Researcher: The target is a lysidine-tRNA(Ile) synthetase C-terminal domain-containing protein from Bacteroidota: MFVDENALQFPLILRTKQNGDKFIPLGMKGFKKISDYFIDEKVPLHLKSDIPILVNGNGEVIWIAGMRQDNRYKLTKATKKVAIFELENY

The starting nanobody is: QVQLVETGGGLVQPGGSLRLSCTASGFTSDIDYMTWYRQAPGKQRELVAVIYVSDNDTNYTDSVRGRFTISRDNTKNMVYLQMNSLKPEDTAVYYCNVNSNPSWGQGTQVTVSS

Backbone model:
């Protein structure tokens, strides 16, 4: 997953889902609760607490790791430098 | 299991052109974006180009803007990189990816040398 370096506001937070978490799924214009997103993607209940969520310093969700990027973090024509985040599964 | 196969690399002279192709298979979810990366010896892998599936919007690293064109086949899980006006600094192994999948293909070597 990649984002404009200038979109990052430190510190970044990596955590699991909290009640009321929402994001704008890539390609969409409106917010979706992460709980509703997990239901729509048929995530098993026992895995929902294990999925890492990358959160920007401004409180915005950037990435549901391994699943979906927030559309606000899509690259733009003004992007000069890109930060890359990788999820490693073993 | 996702599989990525890159083809089309080779040896070309400066100013030459190559067209890279990537076949992606084994996806169980919708494709949101497709990408090309490259890695030169002793350097980190860098993003070269991205195409977003929902609107076909594209982005490029500055060093290739105006020379490289990313495109996709809407009816197939294929992505292409048209590389024009190649320079020695474009020498690298080129990798495609889809949705930032953690598994990589073998890549295809591009060598630009006089």
């Amino acid at each position: 997953m990649f984002v404009d370096e200038n979109a990052l506001q430190f510190p970044l937070i990596l955590r699991t889902k909290q009640n009321g978490d929402k994001f704008i799924p890539l390609g969409m214009k409106g917010f979706k609760k992460i709980s509703d997103y997990f239901i729509d993607e048929k995530v098993p209940l026992h895995l929902k607490s294990d999925i890492p969520i990358l959160v920007n310093g401004n409180g915005e969700v950037i990435w549901i790791a391994g699943m979906r990027q927030d559309n606000r973090y899509k690259l733009t024509k003004a992007t000069k430098k890109v930060a890359i985040f990788e999820l490693e599964n073993y | 299991q996702v599989q990525l196969v890159e083809t089309g690399g080779g040896l070309v002279q400066p100013g030459g052109s190559l067209r890279l192709s990537c076949t992606a298979s084994g996806f169980t979810s919708d494709i949101d974006y497709m990408t090309w990366y490259r890695q030169a010896p002793g350097k980190q892998r860098e993003l070269v180009a991205v195409i977003y599936v929902s609107d076909n919007d594209t982005n490029y690293t500055d060093s290739v803007r105006g020379r490289f064109t990313i495109s996709r086949d809407n009816t197939k899980n294929m992505v292409y990189l048209q590389m024009n006006s190649l320079k020695p600094e474009d020498t690298a192994v080129y990798y495609c990816n889809v949705n930032s999948n953690p598994s990589w293909g073998q890549g295809t070597q591009v060598t630009v040398s006089s």

Where does it sit?

Modeller: Across strands and loops around target F2, L26, R68 and K74 to V82. Binder Y33, T35, L47 and V50 surround target F2, while CDR2 meets the lysine-bearing loop. Numbering is sequential along each chain, with no antibody scheme. All structures and outcomes here are computed, and none has been checked by experiment.

Researcher: What does the binder swap Y52D do in CDR2?

Modeller: It is predicted to be strongly deleterious. Tyrosine lies against target L26 and K74 and hydrogen-bonds to the L75 backbone. With aspartate, the design has no reliable placement. A short acid probably cannot replace the ring, even near a lysine.

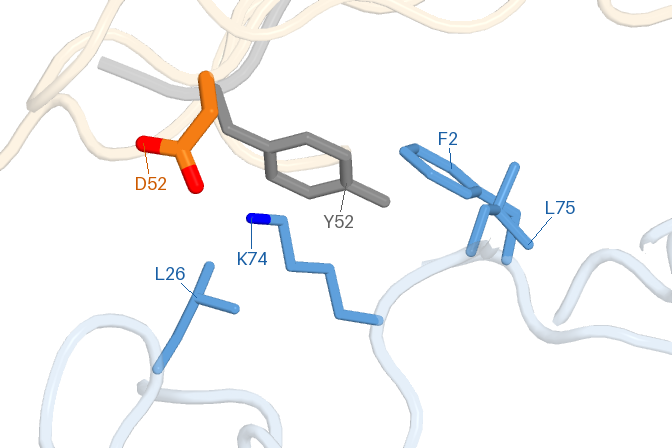
Y52D laid onto the earlier pose by target L26, K74 and L75, with the old side chain gray, the new orange and target residues blue. In every panel, a dashed line is a polar contact in that particular model; only those that persist from model to model count as bonds in the text.

Researcher: And Y52L?

Modeller: The modelled interaction gets much weaker, and the docking becomes uncertain. Leucine could suit target L26 chemically, but it is shorter than tyrosine and cannot hydrogen-bond through its side chain.

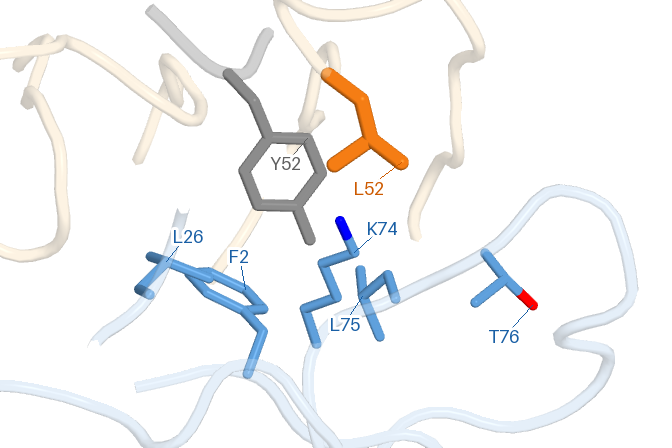
Y52L with target L26, K74 and L75.

Researcher: What about P102R in CDR3?

Modeller: That is predicted to be neutral. Proline only grazes target L87 and N89, while arginine rests against N89. This peripheral contact seems to add little, so the baseline keeps proline.

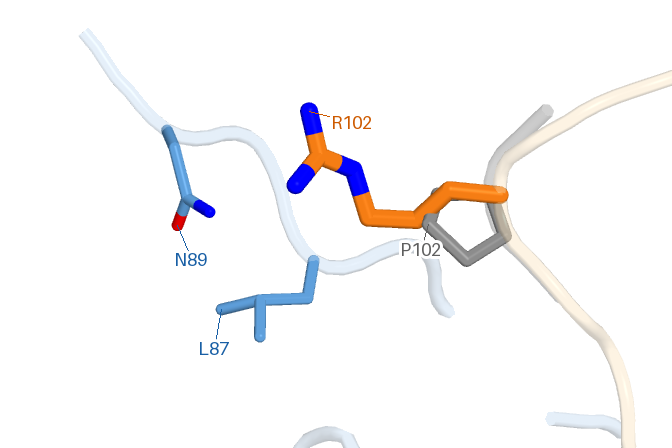
P102R with target L87 and N89.

Researcher: How does Y52M fare?

Modeller: It is predicted to be highly deleterious, leaving no dependable binding geometry. Methionine is long and flexible, but offers neither a flat ring for target L26 and K74 nor a hydroxyl for the L75 backbone.

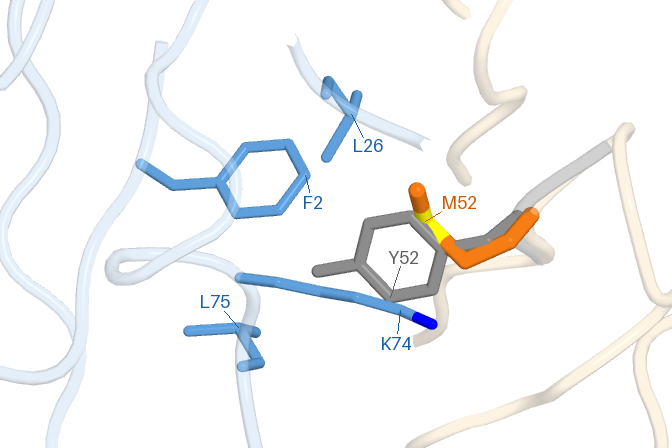
Y52M laid onto the earlier pose near target L26, K74 and L75.

Researcher: And Y52F?

Modeller: The modelled interaction weakens sharply, and no trustworthy arrangement emerges. Phenylalanine keeps the ring and removes only the hydroxyl, which suggests that the hydrogen bond to target L75 is central to tyrosine's role.

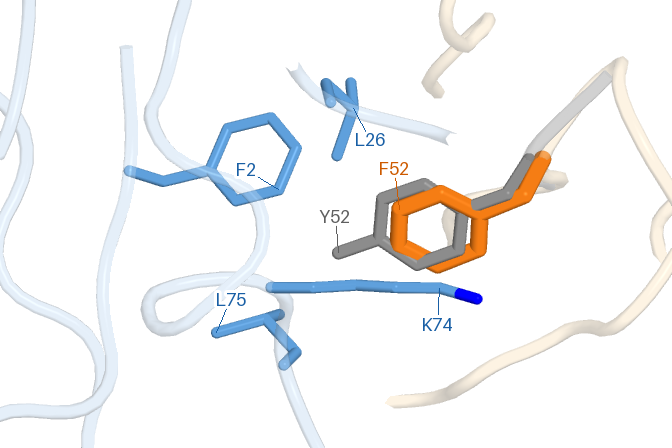
Y52F superposed on the earlier pose beside target L26, K74 and L75.

Researcher: What happens with D32V in CDR1?

Modeller: The swap is predicted to be neutral. Aspartate touches target L26 and R68 and forms a salt bridge with the arginine. Valine keeps only the L26 contact, so that bridge looks dispensable. The baseline is unchanged.

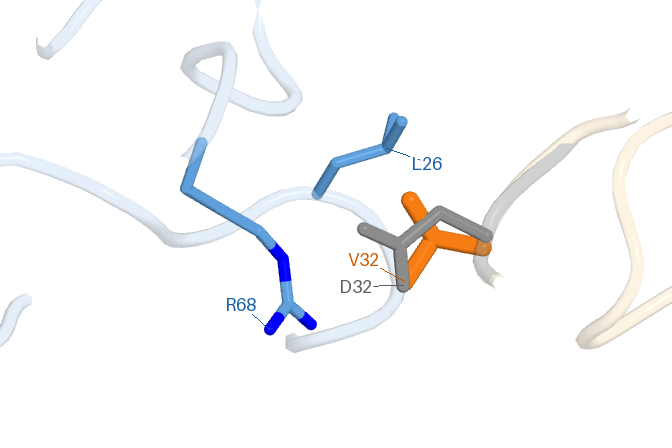
D32V with target L26 and R68.

Researcher: And S54A in CDR2?

Modeller: The modelled interaction stays about the same. Serine and alanine both just brush target G27, so the hydroxyl apparently contributes little. Serine stays.

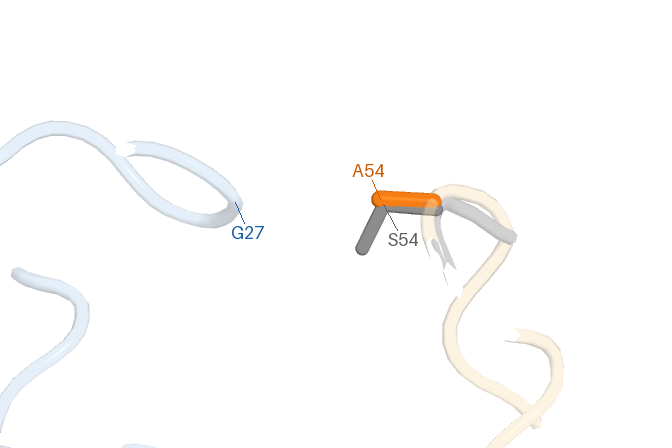
S54A with target G27.

Researcher: What does T35I do in CDR1?

Modeller: It is predicted to be deleterious. Both residues contact target F2, but the salt bridge from binder D57 to target K74 disappears. The larger isoleucine may shift the fit around F2, though the contacts don't establish that.

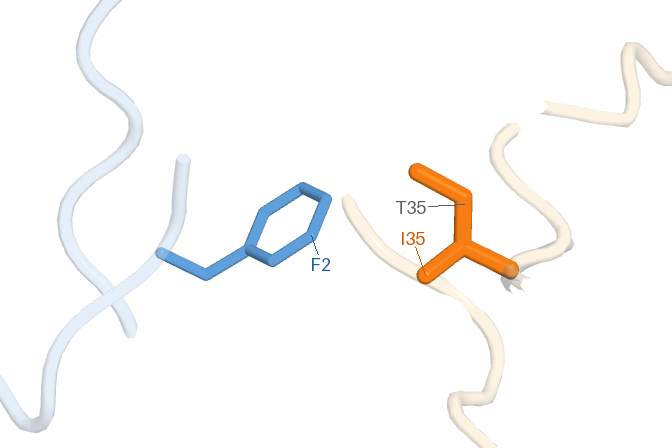
T35I with target F2.

Researcher: How about N59D in CDR2?

Modeller: The modelled interaction becomes far weaker, with no convincing placement. Asparagine lies against target L75 and hydrogen-bonds to the T76 backbone. Aspartate is similar in size but has no side-chain donor, and probably puts charge against a nonpolar side chain and backbone carbonyls.

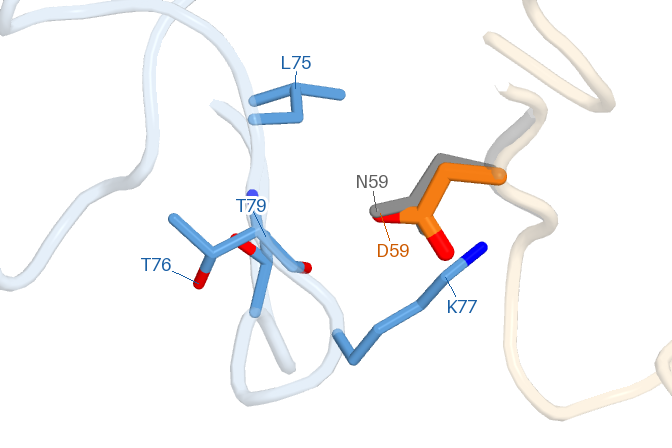
N59D laid onto the earlier pose near target L75, T76, K77 and T79.

Researcher: And its neighbour, T58P?

Modeller: Predicted to be neutral, so it isn't kept. The backbone hydrogen bond to target K77 survives, presumably through the carbonyl, which proline retains. Binder Y52 gains contact with target L75, while binder D57 loses its bridge to K74. Losing that bridge therefore need not be costly, and may not explain T35I.

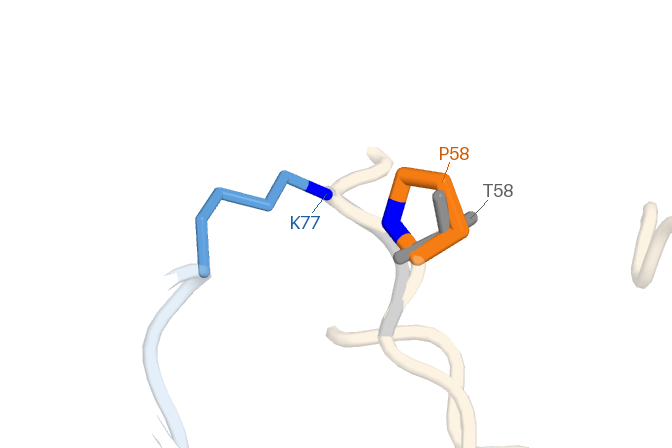
T58P with target K77.

Researcher: What about T35D?

Modeller: This swap is predicted to be severely deleterious, and the complex is no longer well defined. Threonine touches target F2, and burying a carboxylate by that ring is probably expensive. Together with T35I, this suggests a preference for something small and uncharged.

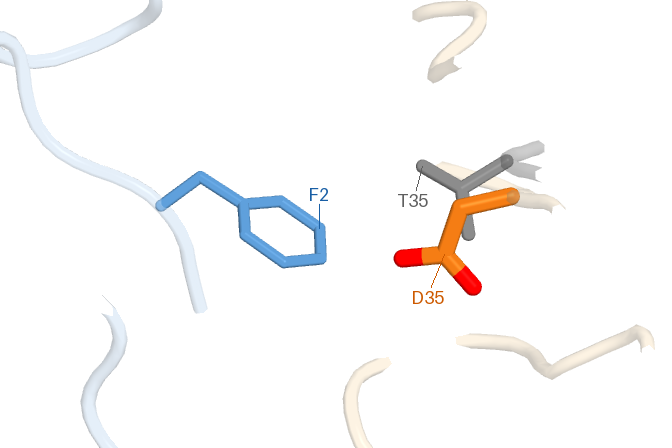
T35D with target F2.

Researcher: What does D32W do?

Modeller: The modelled interaction gets stronger. Tryptophan gives up the salt bridge but still contacts target L26 and R68, and also reaches M67. Its broad ring can cover both leucine and arginine, which may explain why it helps where the smaller valine makes no difference. This design becomes the baseline.

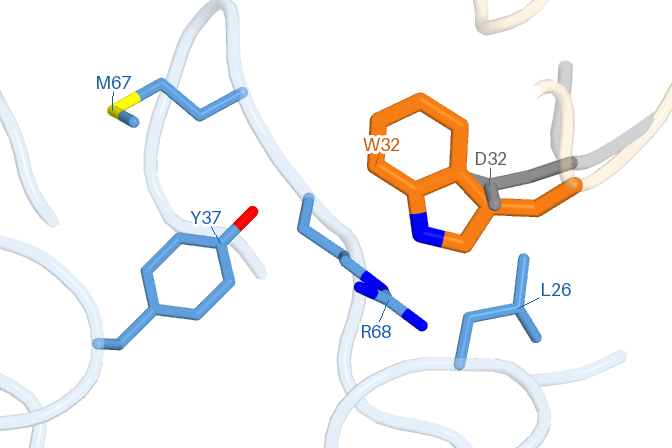
D32W with target L26, M67 and R68.

Researcher: On that baseline, what about V50S in CDR2?

Modeller: It is predicted to be strongly deleterious, with no settled docking. Valine is part of the nonpolar lining around target F2. The smaller, polar serine probably leaves that ring poorly covered.

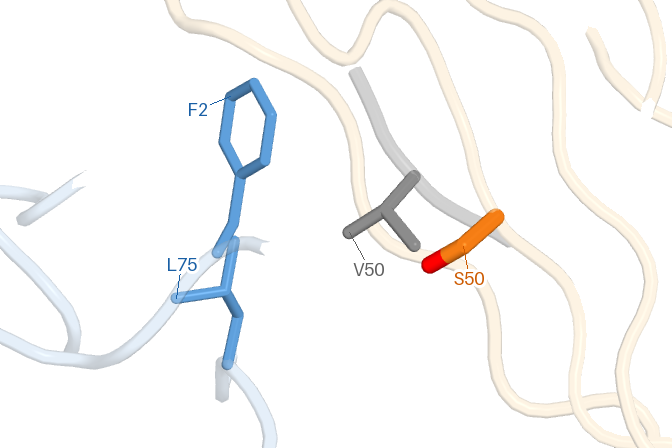
V50S with target F2 and L75.

Researcher: And S54K?

Modeller: The modelled interaction is essentially unchanged. Where serine hardly reaches target G27, lysine lies against it and hydrogen-bonds to its backbone. An exposed bond from a flexible side chain may gain little over bonding to water. The baseline keeps serine.

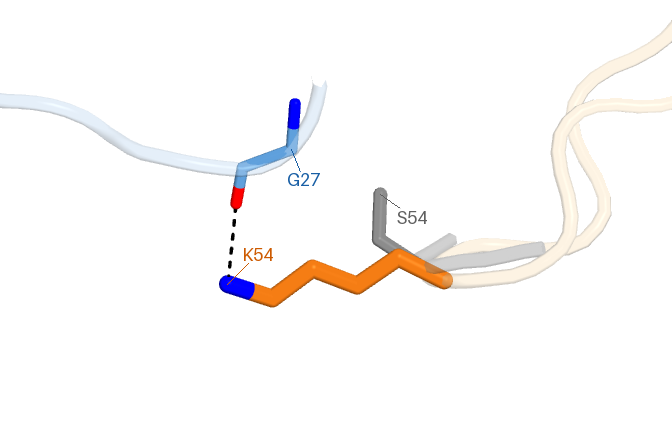
S54K with target G27.

Researcher: How does Y52N fare?

Modeller: It is predicted to be very deleterious, and the binder's position becomes uncertain. Asparagine can donate a hydrogen bond, but is probably too short to reach the target L75 backbone while covering L26 and K74.

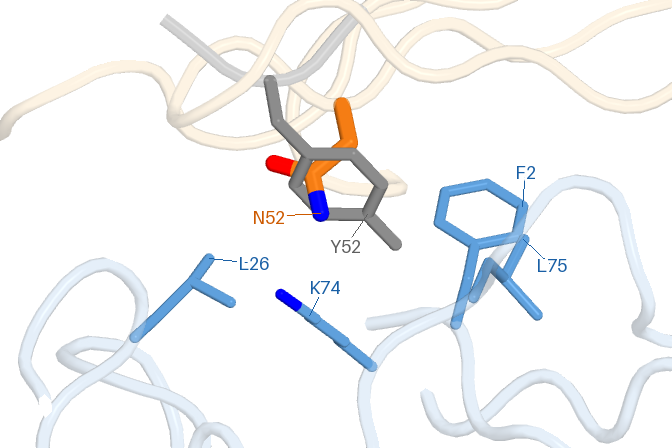
Y52N with target L26, K74 and L75.

Researcher: And Y52W?

Modeller: The modelled interaction gets far weaker, again without a credible placement. Tryptophan has both a ring and a donor, but is wider than tyrosine, and its donor points elsewhere. The space by target L26, K74 and L75 seems to demand a particular geometry.

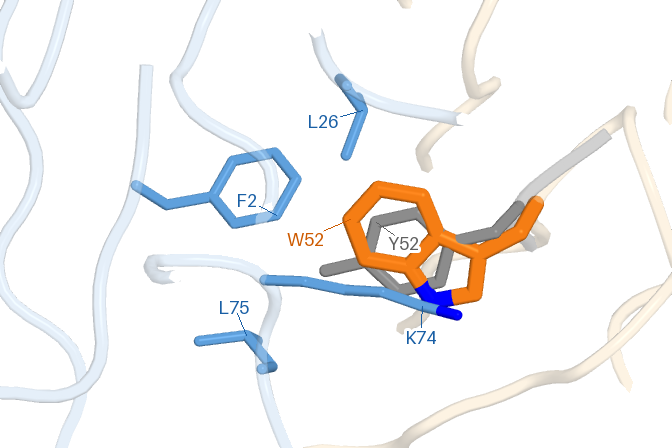
Y52W overlaid on the earlier pose by target L26, K74 and L75.

Researcher: What happens with N59W?

Modeller: That is predicted to be beneficial. Tryptophan keeps the contact with target L75, adds T79 and V82, and hydrogen-bonds to the backbone of T79 instead of T76. It plausibly helps by covering more nonpolar surface while still supplying a donor, which aspartate lacks. Binder T58 gains another hydrogen bond to target K77, although binder W32 loses target M67 and binder Y37 loses target I84. The baseline now carries D32W/N59W.

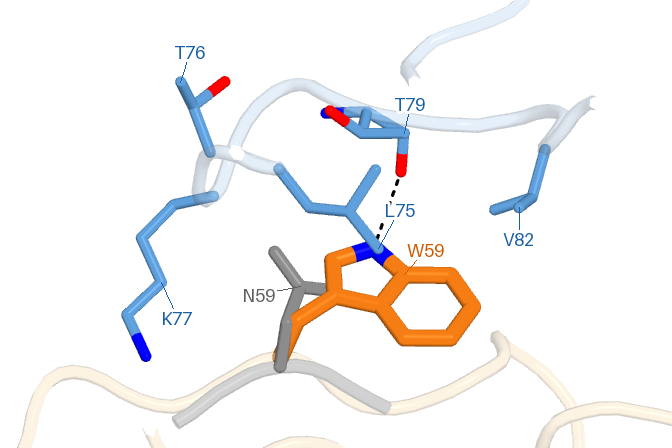
N59W with target L75, T76, T79 and V82.

Researcher: What does Y52N do in that background?

Modeller: The modelled interaction is much weaker. Asparagine only skims target L26 and K74, and the L75 hydrogen bond is gone. Binder D57 loses its bridges to target K74 and K77, and binder T58 its backbone bond to K77. Binder W32 and Y33 gain hydrogen bonds to the target M67 backbone and Q69, respectively, but binder D30 comes near the similarly charged target E41. This suggests that CDR2 loosens and the binder shifts without tyrosine.

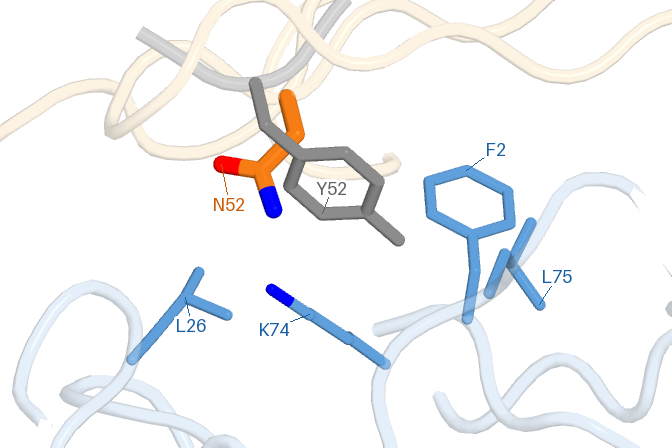
Y52N with target F2, L26, K74 and L75.

Researcher: Which design is best overall?

Modeller: D32W/N59W, which has a confidently modelled interface and a predicted interaction far stronger than the starting design's. Its sequence is: QVQLVETGGGLVQPGGSLRLSCTASGFTSDIWYMTWYRQAPGKQRELVAVIYVSDNDTWYTDSVRGRFTISRDNTKNMVYLQMNSLKPEDTAVYYCNVNSNPSWGQGTQVTVSS

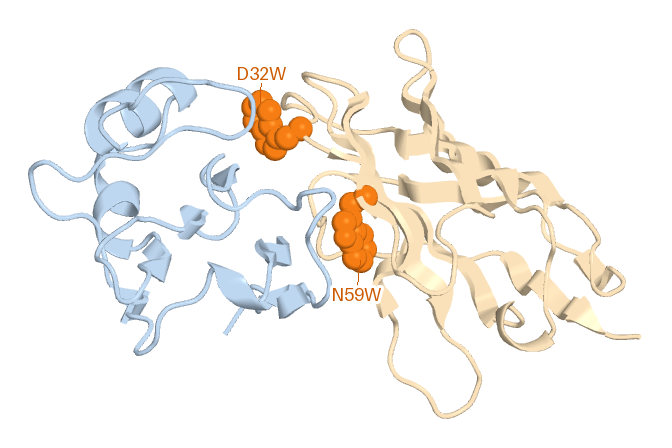
The final complex, with the target pale blue, the binder pale orange and the side chains of W32 and W59 as orange spheres.

Researcher: So what does this target want from a binder?

Modeller: The predictions favor tyrosine at binder position 52, with its ring against target L26 and K74 and a hydrogen bond to the L75 backbone. Every replacement tried is strongly deleterious in the models, even phenylalanine.

Around target F2, they favor a close, uncharged lining, with small threonine at binder position 35 and nonpolar valine at 50. Binder Y33 and L47 complete that lining, and D55 and D57 pair with the target's lysines, though none of those is tested by a swap.

Tryptophan is favored at binder position 32, over target L26 and R68, and at 59, where it covers L75, T79 and V82 and bonds to the backbone. The swaps tried at binder positions 54, 58 and 102 make little predicted difference. The models argue against aspartate at 35 or 59, extra bulk at 35, a small polar residue at 50, and giving up Y52.